Substitutions in a minibinder against a fatty acid kinase subunit A-like domain

The starting design is a 69-residue minibinder that lays a helix and a strand against its target, a fatty acid kinase subunit A-like C-terminal domain-containing protein from Actinomycetes. All structures and outcomes here are computed predictions, untested by experiment.

Target: MVLLPNDAALRHTAAAAAEQARTEGVRVALVPTRAAVQGIAALAVHEPDRGFDEDVVAMTAAAGATRYAELAVAERQSWTMAGICQAGDILGLIDGDVAVIGADVPATARTVLDRMLAAGGELVTLVLGEDVPDTLADALEEHVREGYLAVDTVVYRGGHQRAPLLIGIE

Starting design: SKKRKERYQEIFKLIEKAEKAAEDDEDAEEQILEALKEALKSEDISIIPKPLQEPDGLISLLFVAATSN

Structure prediction before any mutation:
């Protein structure tokens, strides 16, 4: 069994569940995924017929190679690593750190994508939050297609996340 | 790359199914722990809801992948 918590905050809970399963005779590995898009990348390389250790190594490598970002709406004025934000600002978090402060979701998303893709990548995963329109995904797919000819995009809408957008690049 | 995108679409279908199930379920923390234990006995991919602290918290999923060996 390979456990993918997809959240750094749940690592303790996931480790406790894995330990309890081990006391019941289940062989469990914890792959410390910090975002859902890292977990998706790990599942994409998972092969049930592969040897356990080899599967864990492959899944860990795929998750670790996946860079992640999210957008958030600032709830109050606060100090961030990208400067001072105001309530209602759109924050772009890259690898968990605020890297971009923008005025609207589409513009902030493009800036985050461009910053991440400057370091390379072959596949963008977009996860739309429940309160954003499908036209956001269309615009972002077009942005990637026009600027990054060798990069594919996949889109998921169905998430009940309050964050407007999650981004994975691998 | 086309085969990789197809794999992602398969995974997205599994995620969508799990999210719909989680919305219909008013799970206590102990029920989520039981679901984790059942998923750890699975022979394939299981996707389960994380423990929720309050109704307006993030709804998110964790994944469990099984191997034959």
């Amino acid at each position: 069994m390979v456990l993918l918590p997809n959240d750094a905050a749940l690592r303790h809970t996931a480790a406790a569940a894995a330990e309890q399963a081990r006391t019941e005779g289940v062989r469990v590995a914890l792959v410390p995924t910090r975002a859902a898009v890292q977990g998706i990348a790990a599942l994409a390389v998972h092969e049930p017929d592969r040897g356990f250790d080899e599967d864990v190594v492959a899944m860990t490598a795929a998750a670790g190679a996946t860079r992640y970002a999210e957008l958030a709406v600032a709830e109050r004025q606060s100090w961030t690593m990208a400067g001072i934000c105001q309530a209602g600002d759109i924050l772009g978090l890259i690898d968990g750190d605020v890297a971009v402060i923008g005025a609207d979701v589409p513009a902030t998303a493009r800036t985050v994508l461009d910053r991440m893709l400057a370091a390379g990548g072959e596949l963008v995963t977009l996860v739309l939050g429940e309160d954003v329109p499908d036209t956001l995904a269309d615009a972002l797919e077009e942005h990637v297609r026009e600027g990054y000819l060798a990069v594919d995009t996949v889109v998921y809408r169905g998430g009940h996340q309050r964050a407007p957008l999650l981004i994975g690049i691998e | 790359s086309k085969k990789r995108k197809e794999r992602y679409q398969e995974i997205f279908k599994l995620i969508e199914k799990a999210e719909k199930a989680a919305e219909d379920d008013e799970d206590a923390e102990e029920q989520i722990l039981e679901a984790l234990k059942e998923a750890l006995k699975s022979e394939d991919i299981s996707i389960i809801p994380k423990p929720l602290q309050e109704p307006d918290g993030l709804i998110s999923l964790l994944f469990v992948a099984a191997t034959s060996n």

The binder's first helix sets Tyr8, Ile11, Phe12 and Ile15 on a hydrophobic patch that includes target Ile40, Ala44 and Tyr156. On its second strand, Phe63 and Ala65 pair with the backbone of target Leu4 and Val2, and the tail runs past target His46 and Pro48. Each design is made from the running best and compared with it, and only improvements carry forward.

1. With Arg7 to Trp and Ile15 to Ala, the binder's predicted hold on the target loosens sharply. Arg7 hydrogen-bonds to the backbone of target Leu43, and Ile15 rests on target Ile40 and Tyr156. The variant cannot be placed reliably, so lost hydrophobic cover and an awkward indole are only possible explanations.

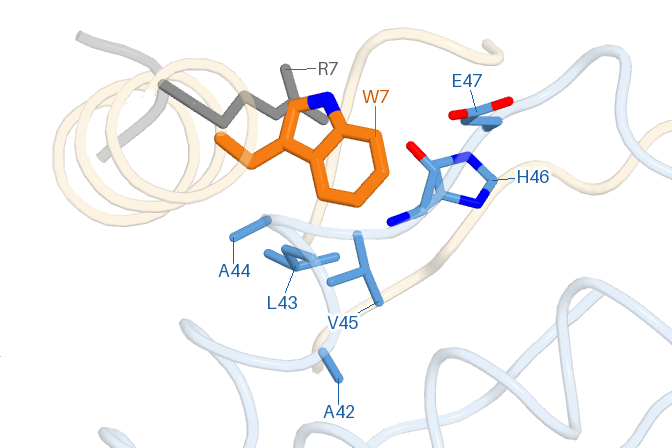
Arg7 to Trp overlaid on the earlier pose near target Leu43 and Ala44, with the old side chain gray, the new one orange and target residues blue. Only one of the repeated predictions is pictured each time, with dashes for its possible hydrogen bonds; some don't hold up in repeat predictions, and the text doesn't count them.

2. Under Glu19 to Tyr and Ala21 to Lys, interaction with the target is expected to be favoured. Glu19 hydrogen-bonds to target Tyr156 and Gly159, whereas the tyrosine lies against target Gly158 and Gly159, whose exposed backbone may suit a flat ring. Binder Leu58 also gains a backbone hydrogen bond to target Gly158, while position 21 has no lasting contact either way. This becomes the running best.

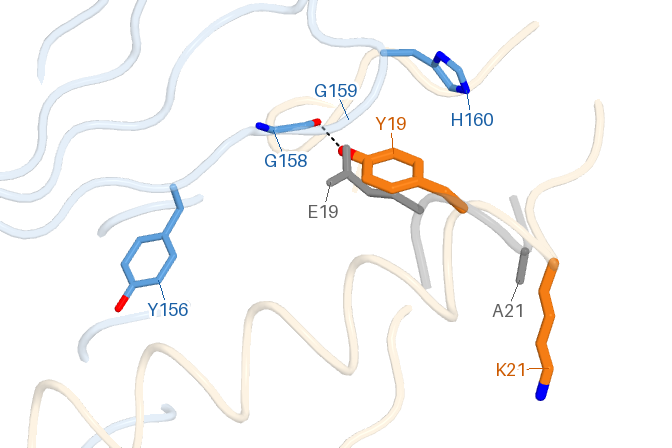
Glu19 to Tyr and Ala21 to Lys, with target Tyr156, Gly158, Gly159 and His160.

3. Applied together, Arg4 to Asn and Tyr8 to Phe are predicted to be highly detrimental to binding. Both original residues engage target Glu170, Arg4 through a salt bridge and Tyr8 through a hydrogen bond. No dependable pose emerges, but removing both charge and hydroxyl plausibly leaves that carboxylate without its partners.

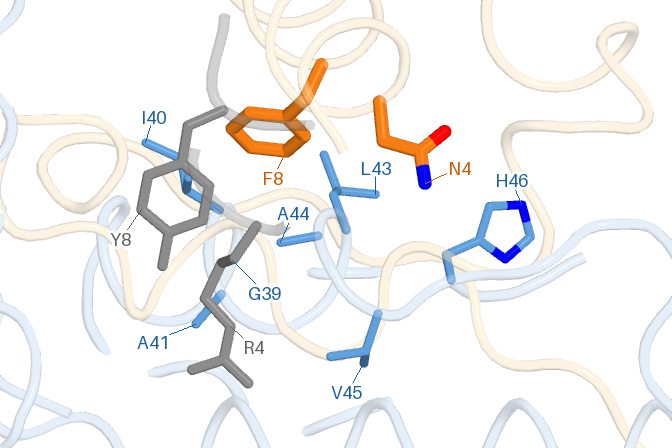
Tyr8 to Phe and Arg4 to Asn overlaid on the earlier pose, near target Ile40, Ala44 and Val45.

4. With Lys3 to Asn, Gln9 to Glu and Phe12 to Asp, the modelled hold becomes far looser. Lys3 has no regular partner and Gln9 only grazes target Tyr156, but Phe12 sits on target Ile40 and Tyr156. A carboxylate on that hydrophobic patch is the likeliest problem, although the variant's placement is uncertain.

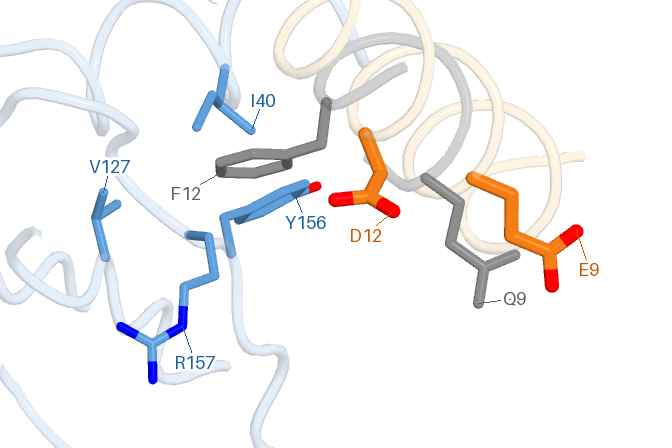
Phe12 to Asp and Gln9 to Glu, with target Ile40, Val127 and Tyr156.

5. Under Tyr8 to Lys, Leu61 to Pro and Ser68 to Asn, interaction is predicted to be disfavoured. Lys8 still reaches target Ile40 and Ala44 and forms a salt bridge with Glu170. Pro61 and Asn68 keep the backbone bonds to target Asn6 and Pro48. However, binder Asp56 and Leu58 lose contacts, which may mean that proline disturbs the stretch preceding it.

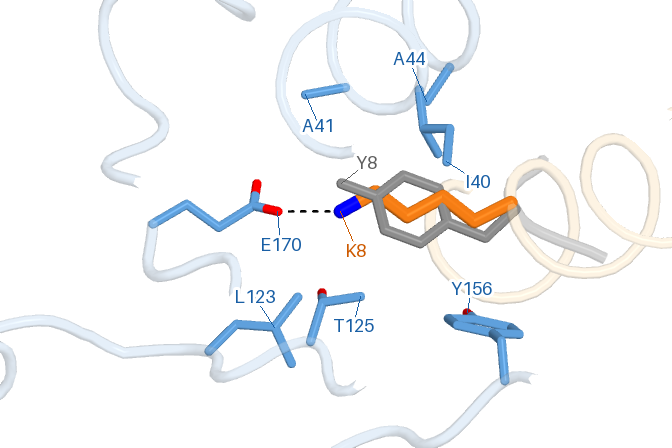
Tyr8 to Lys among target Ile40, Ala44, Tyr156 and Glu170.

6. Applied to this binder, Ala66 to Thr and Thr67 to Tyr are predicted to benefit binding. Position 66 keeps its backbone bond to target His46. Where Thr67 touches only target Asp55, Tyr67 spreads over target Met1, Val2, His46, Pro48 and Phe52 and hydrogen-bonds to Asp55. The ring seems to fill a hollow too large for threonine, though neither substitution is tested alone. Both join the running best.

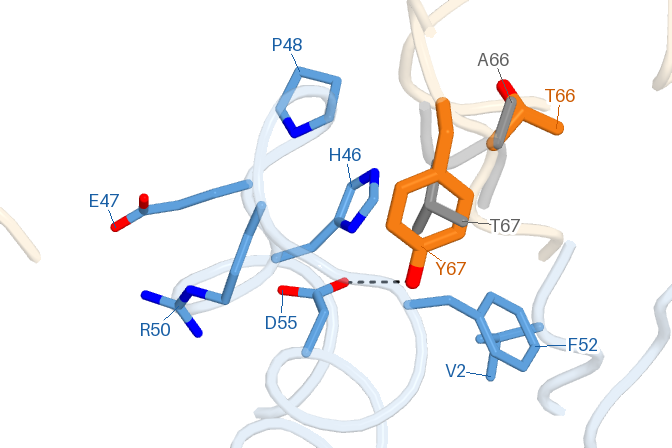
Thr67 to Tyr and Ala66 to Thr, with target His46, Pro48, Phe52 and Asp55.

7. With Lys5 to Ala, Leu62 to Phe and Tyr67 to Leu, the computed hold weakens greatly. Alanine cannot replace the salt bridge from Lys5 to target Asp152, leucine lacks a hydroxyl for target Asp55, and phenylalanine adds bulk where Leu62 meets target Pro5. Without a trustworthy pose, any of these could be responsible.

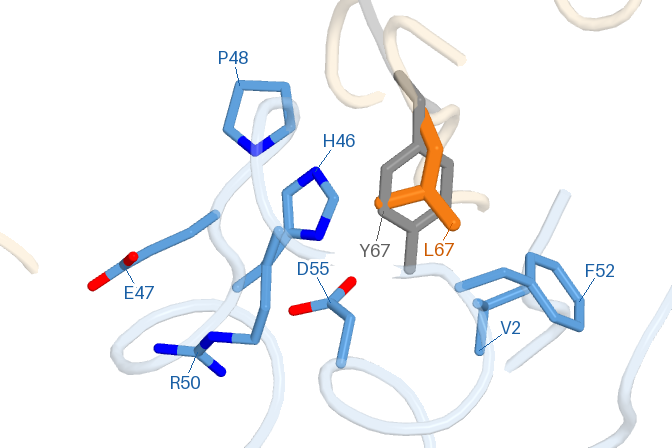
Tyr67 to Leu beside target Val2, Phe52 and Asp55.

8. Under Leu61 to Pro and Leu62 to Val, interaction is expected to be disfavoured. The backbone bond to target Asn6 and the contact with Pro5 both survive, so the local contacts do not explain the result. Pro61 is shared with design 5, and proline's generally poor fit in strands makes it a suspect.

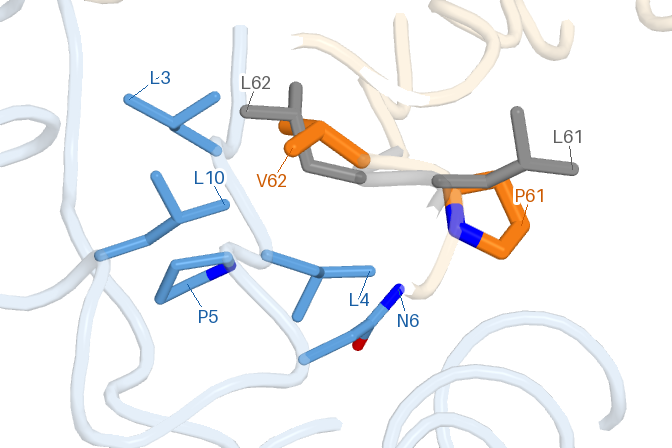
Leu62 to Val and Leu61 to Pro, with target Leu4, Pro5 and Asn6.

9. Together, Arg7 to Ala, Tyr8 to Leu and Ile32 to Val are predicted to harm binding. Ala7 still touches target Ala44, and Leu8 stays on target Ile40 and Ala44 but cannot hydrogen-bond to Glu170. In the binder's second helix, Ile32 nestles against target Leu3, Thr13, Ala14 and Ala17, whereas the shorter valine makes no lasting contact. Either loss could matter.

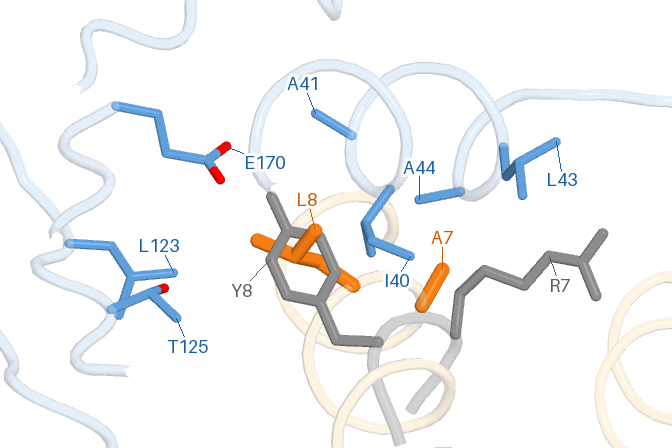
Tyr8 to Leu and Arg7 to Ala, with target Ile40, Ala44 and Glu170.

10. With Tyr19 to Phe, Ala28 to Arg and Ala65 to Thr, the predicted hold loosens drastically. Tyr19 has no persistent contact in the running best, while Phe19 reaches target His160. Ala28 brushes target Thr13, and Arg28 finds no partner. Thr65 keeps the pairing with target Val2 but loses Met59. A branched side chain may fit poorly there, though these modest changes hardly explain so large a drop.

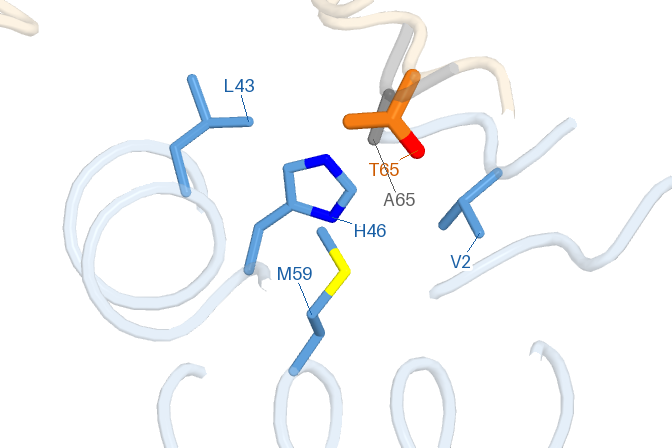
Ala65 to Thr among target Val2, Leu43, His46 and Met59.

11. Under Tyr8 to Lys and Ser68 to Asn, interaction is expected to be essentially unaffected. Lysine's aliphatic stem covers target Ile40, Ala44 and Tyr156 as the ring does, and a salt bridge replaces the hydrogen bond to Glu170. Asn68 keeps the backbone pairing with target Pro48 and bonds to Asp49. Neither is carried forward, but the result casts more suspicion on Pro61 in design 5, albeit on a different background.

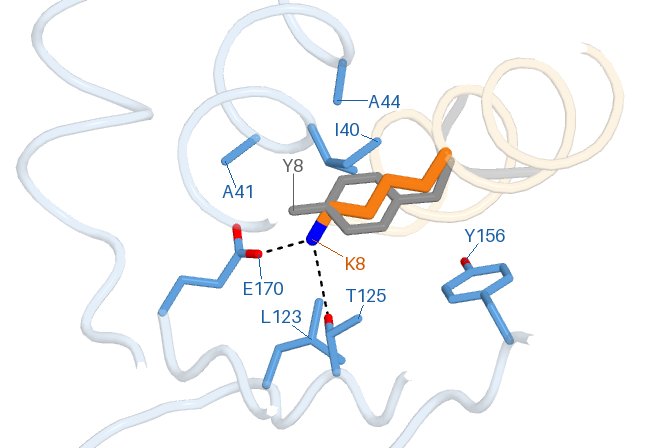
Tyr8 to Lys, with target Ile40, Leu123, Tyr156 and Glu170.

12. Applied together, Ala22 to Val, Glu54 to Lys and Leu62 to Val are predicted to be beneficial for binding. Position 22 stays out of the interface, and Val62 touches target Pro5 as leucine does. Glu54 has no stable partner, whereas Lys54 forms a salt bridge with target Asp7, so charge matching is a plausible contributor. Binder Arg4 and Tyr8 also gain contact with target Leu123. All three substitutions enter the running best.

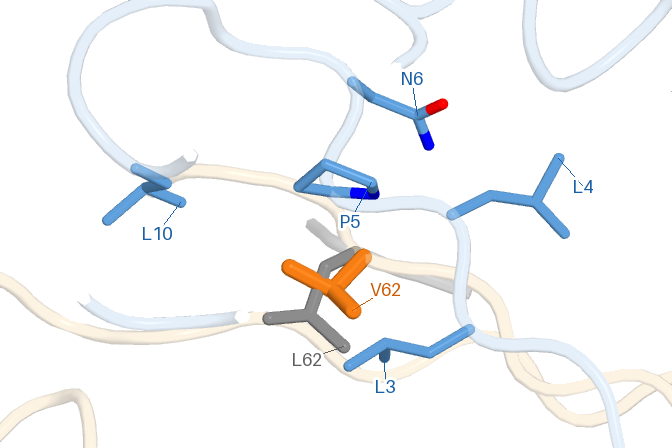
Leu62 to Val beside target Leu3, Pro5 and Leu10.

13. With Arg7 to Lys, Glu16 to Lys and Ser60 to Val, the modelled hold loosens. Lys7 loses arginine's bond to the backbone of target Leu43, and Lys16 gives up glutamate's bonds to target Tyr156 and His160. Val60 leans on target Asp7 and Leu10 but cannot bond to Asp7 as serine does. The missing hydrogen bonds probably outweigh the added packing.

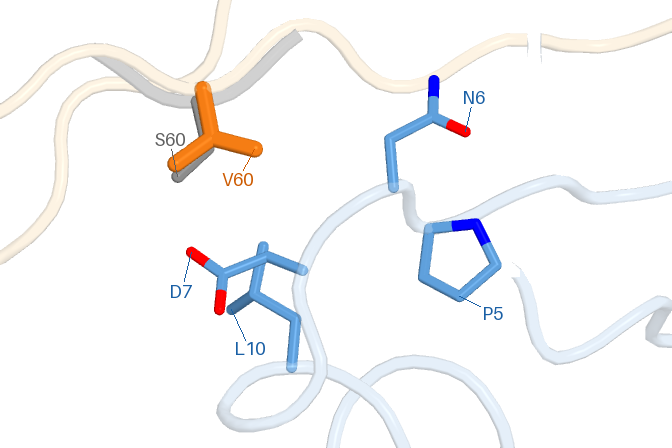
Ser60 to Val near target Asp7 and Leu10.

14. Under Tyr8 to Lys and Ile59 to Val, interaction is predicted to be disfavoured. Neither residue at 59 has a lasting target contact. Lys8 again pairs with target Glu170, but the tyrosine it replaces now also reaches target Leu123, Thr125 and Val154, which lysine misses. That could explain the difference from design 11, although Val59 may contribute indirectly.

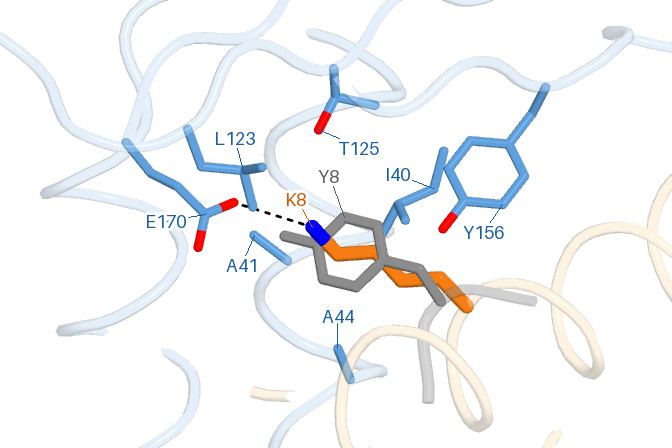
Tyr8 to Lys, with target Leu123, Thr125 and Glu170.

15. In this binder, Leu61 to Asn and Ala65 to Phe are predicted to be severely detrimental to binding. Both keep their backbone bonds, to target Asn6 and Val2 respectively, and Phe65 adds packing against target Val2 and Leu43. Meanwhile binder Ser46 loses target His46 and Pro48, and binder Ile11 loses target Ile40. The ring may wedge its neighbours away, or asparagine may weaken the strand.

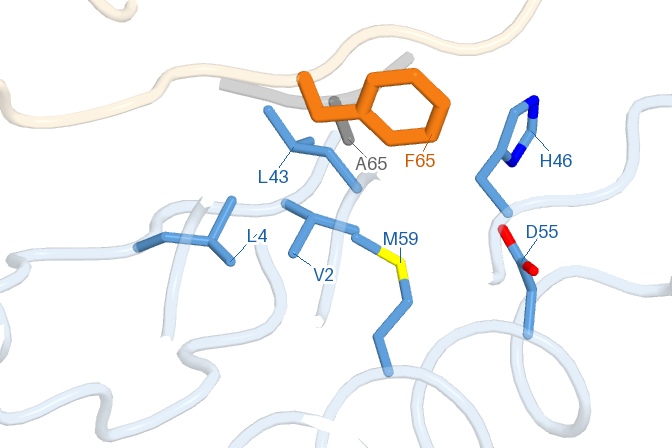
Ala65 to Phe among target Val2, Leu43, His46 and Met59.

16. With Val62 to Leu and Thr66 to Ala, the computed hold is much looser. Both restore starting residues. Leu62 touches target Leu3 as well as Pro5, but Ala66 loses the backbone bond to target His46, and binder Arg4 and Tyr8 slip off target Leu123. Alanine makes that bond in the starting design, so the effect seems to depend on context.

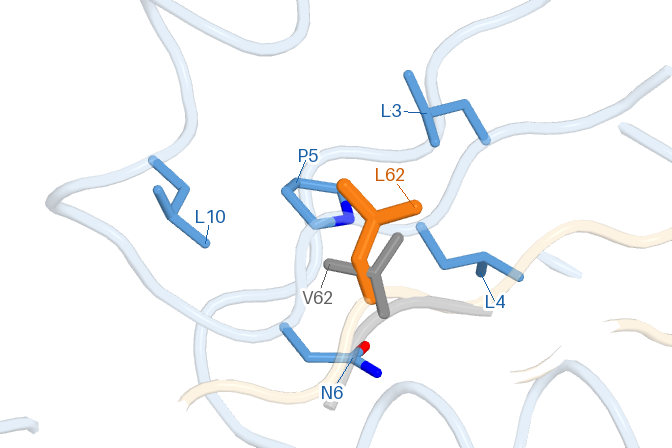
Val62 to Leu beside target Leu3 and Pro5.

The overall best is design 12, predicted to bind far better than the start, with a confidently modelled interface. It carries Glu19 to Tyr, Ala21 to Lys, Ala22 to Val, Glu54 to Lys, Leu62 to Val, Ala66 to Thr and Thr67 to Tyr.

Final design: SKKRKERYQEIFKLIEKAYKKVEDDEDAEEQILEALKEALKSEDISIIPKPLQKPDGLISLVFVATYSN

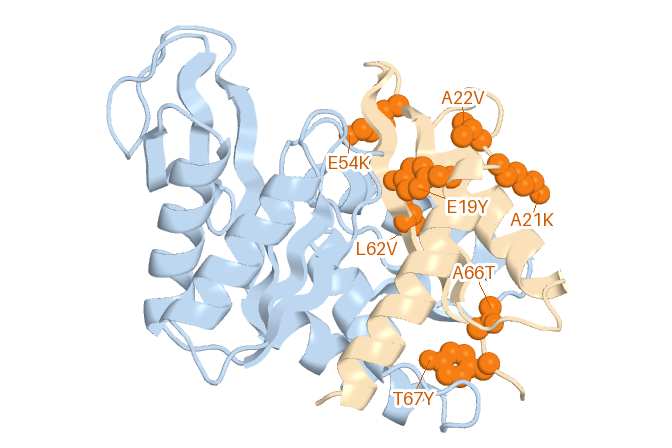
The final complex, with the target pale blue, the binder pale orange and side chains that differ from the start as orange spheres.

Because the substitutions come in groups, preferences at single positions are inferences. On the binder's first helix, the predictions favour hydrophobic residues at 11, 12 and 15 over target Ile40, and tyrosine at 8, which combines packing with a bond to target Glu170. Around them they favour Arg4 for target Glu170, Lys5 near target Asp152, Arg7 for the target Leu43 backbone and Glu16 for target Tyr156 and His160. On the second helix, Ile32 supplies hydrophobic reach.

Along the binder's strands and tail, they favour Phe63 and a small Ala65 paired with the target's first strand, Val62 together with Thr66, Lys54 and Ser60 facing target Asp7, and Tyr67 against target Phe52 and Asp55. They argue against proline at 61, larger residues at 65, an acid at 12, shorter side chains at 15 or 32, and leaving target Glu170 without a partner.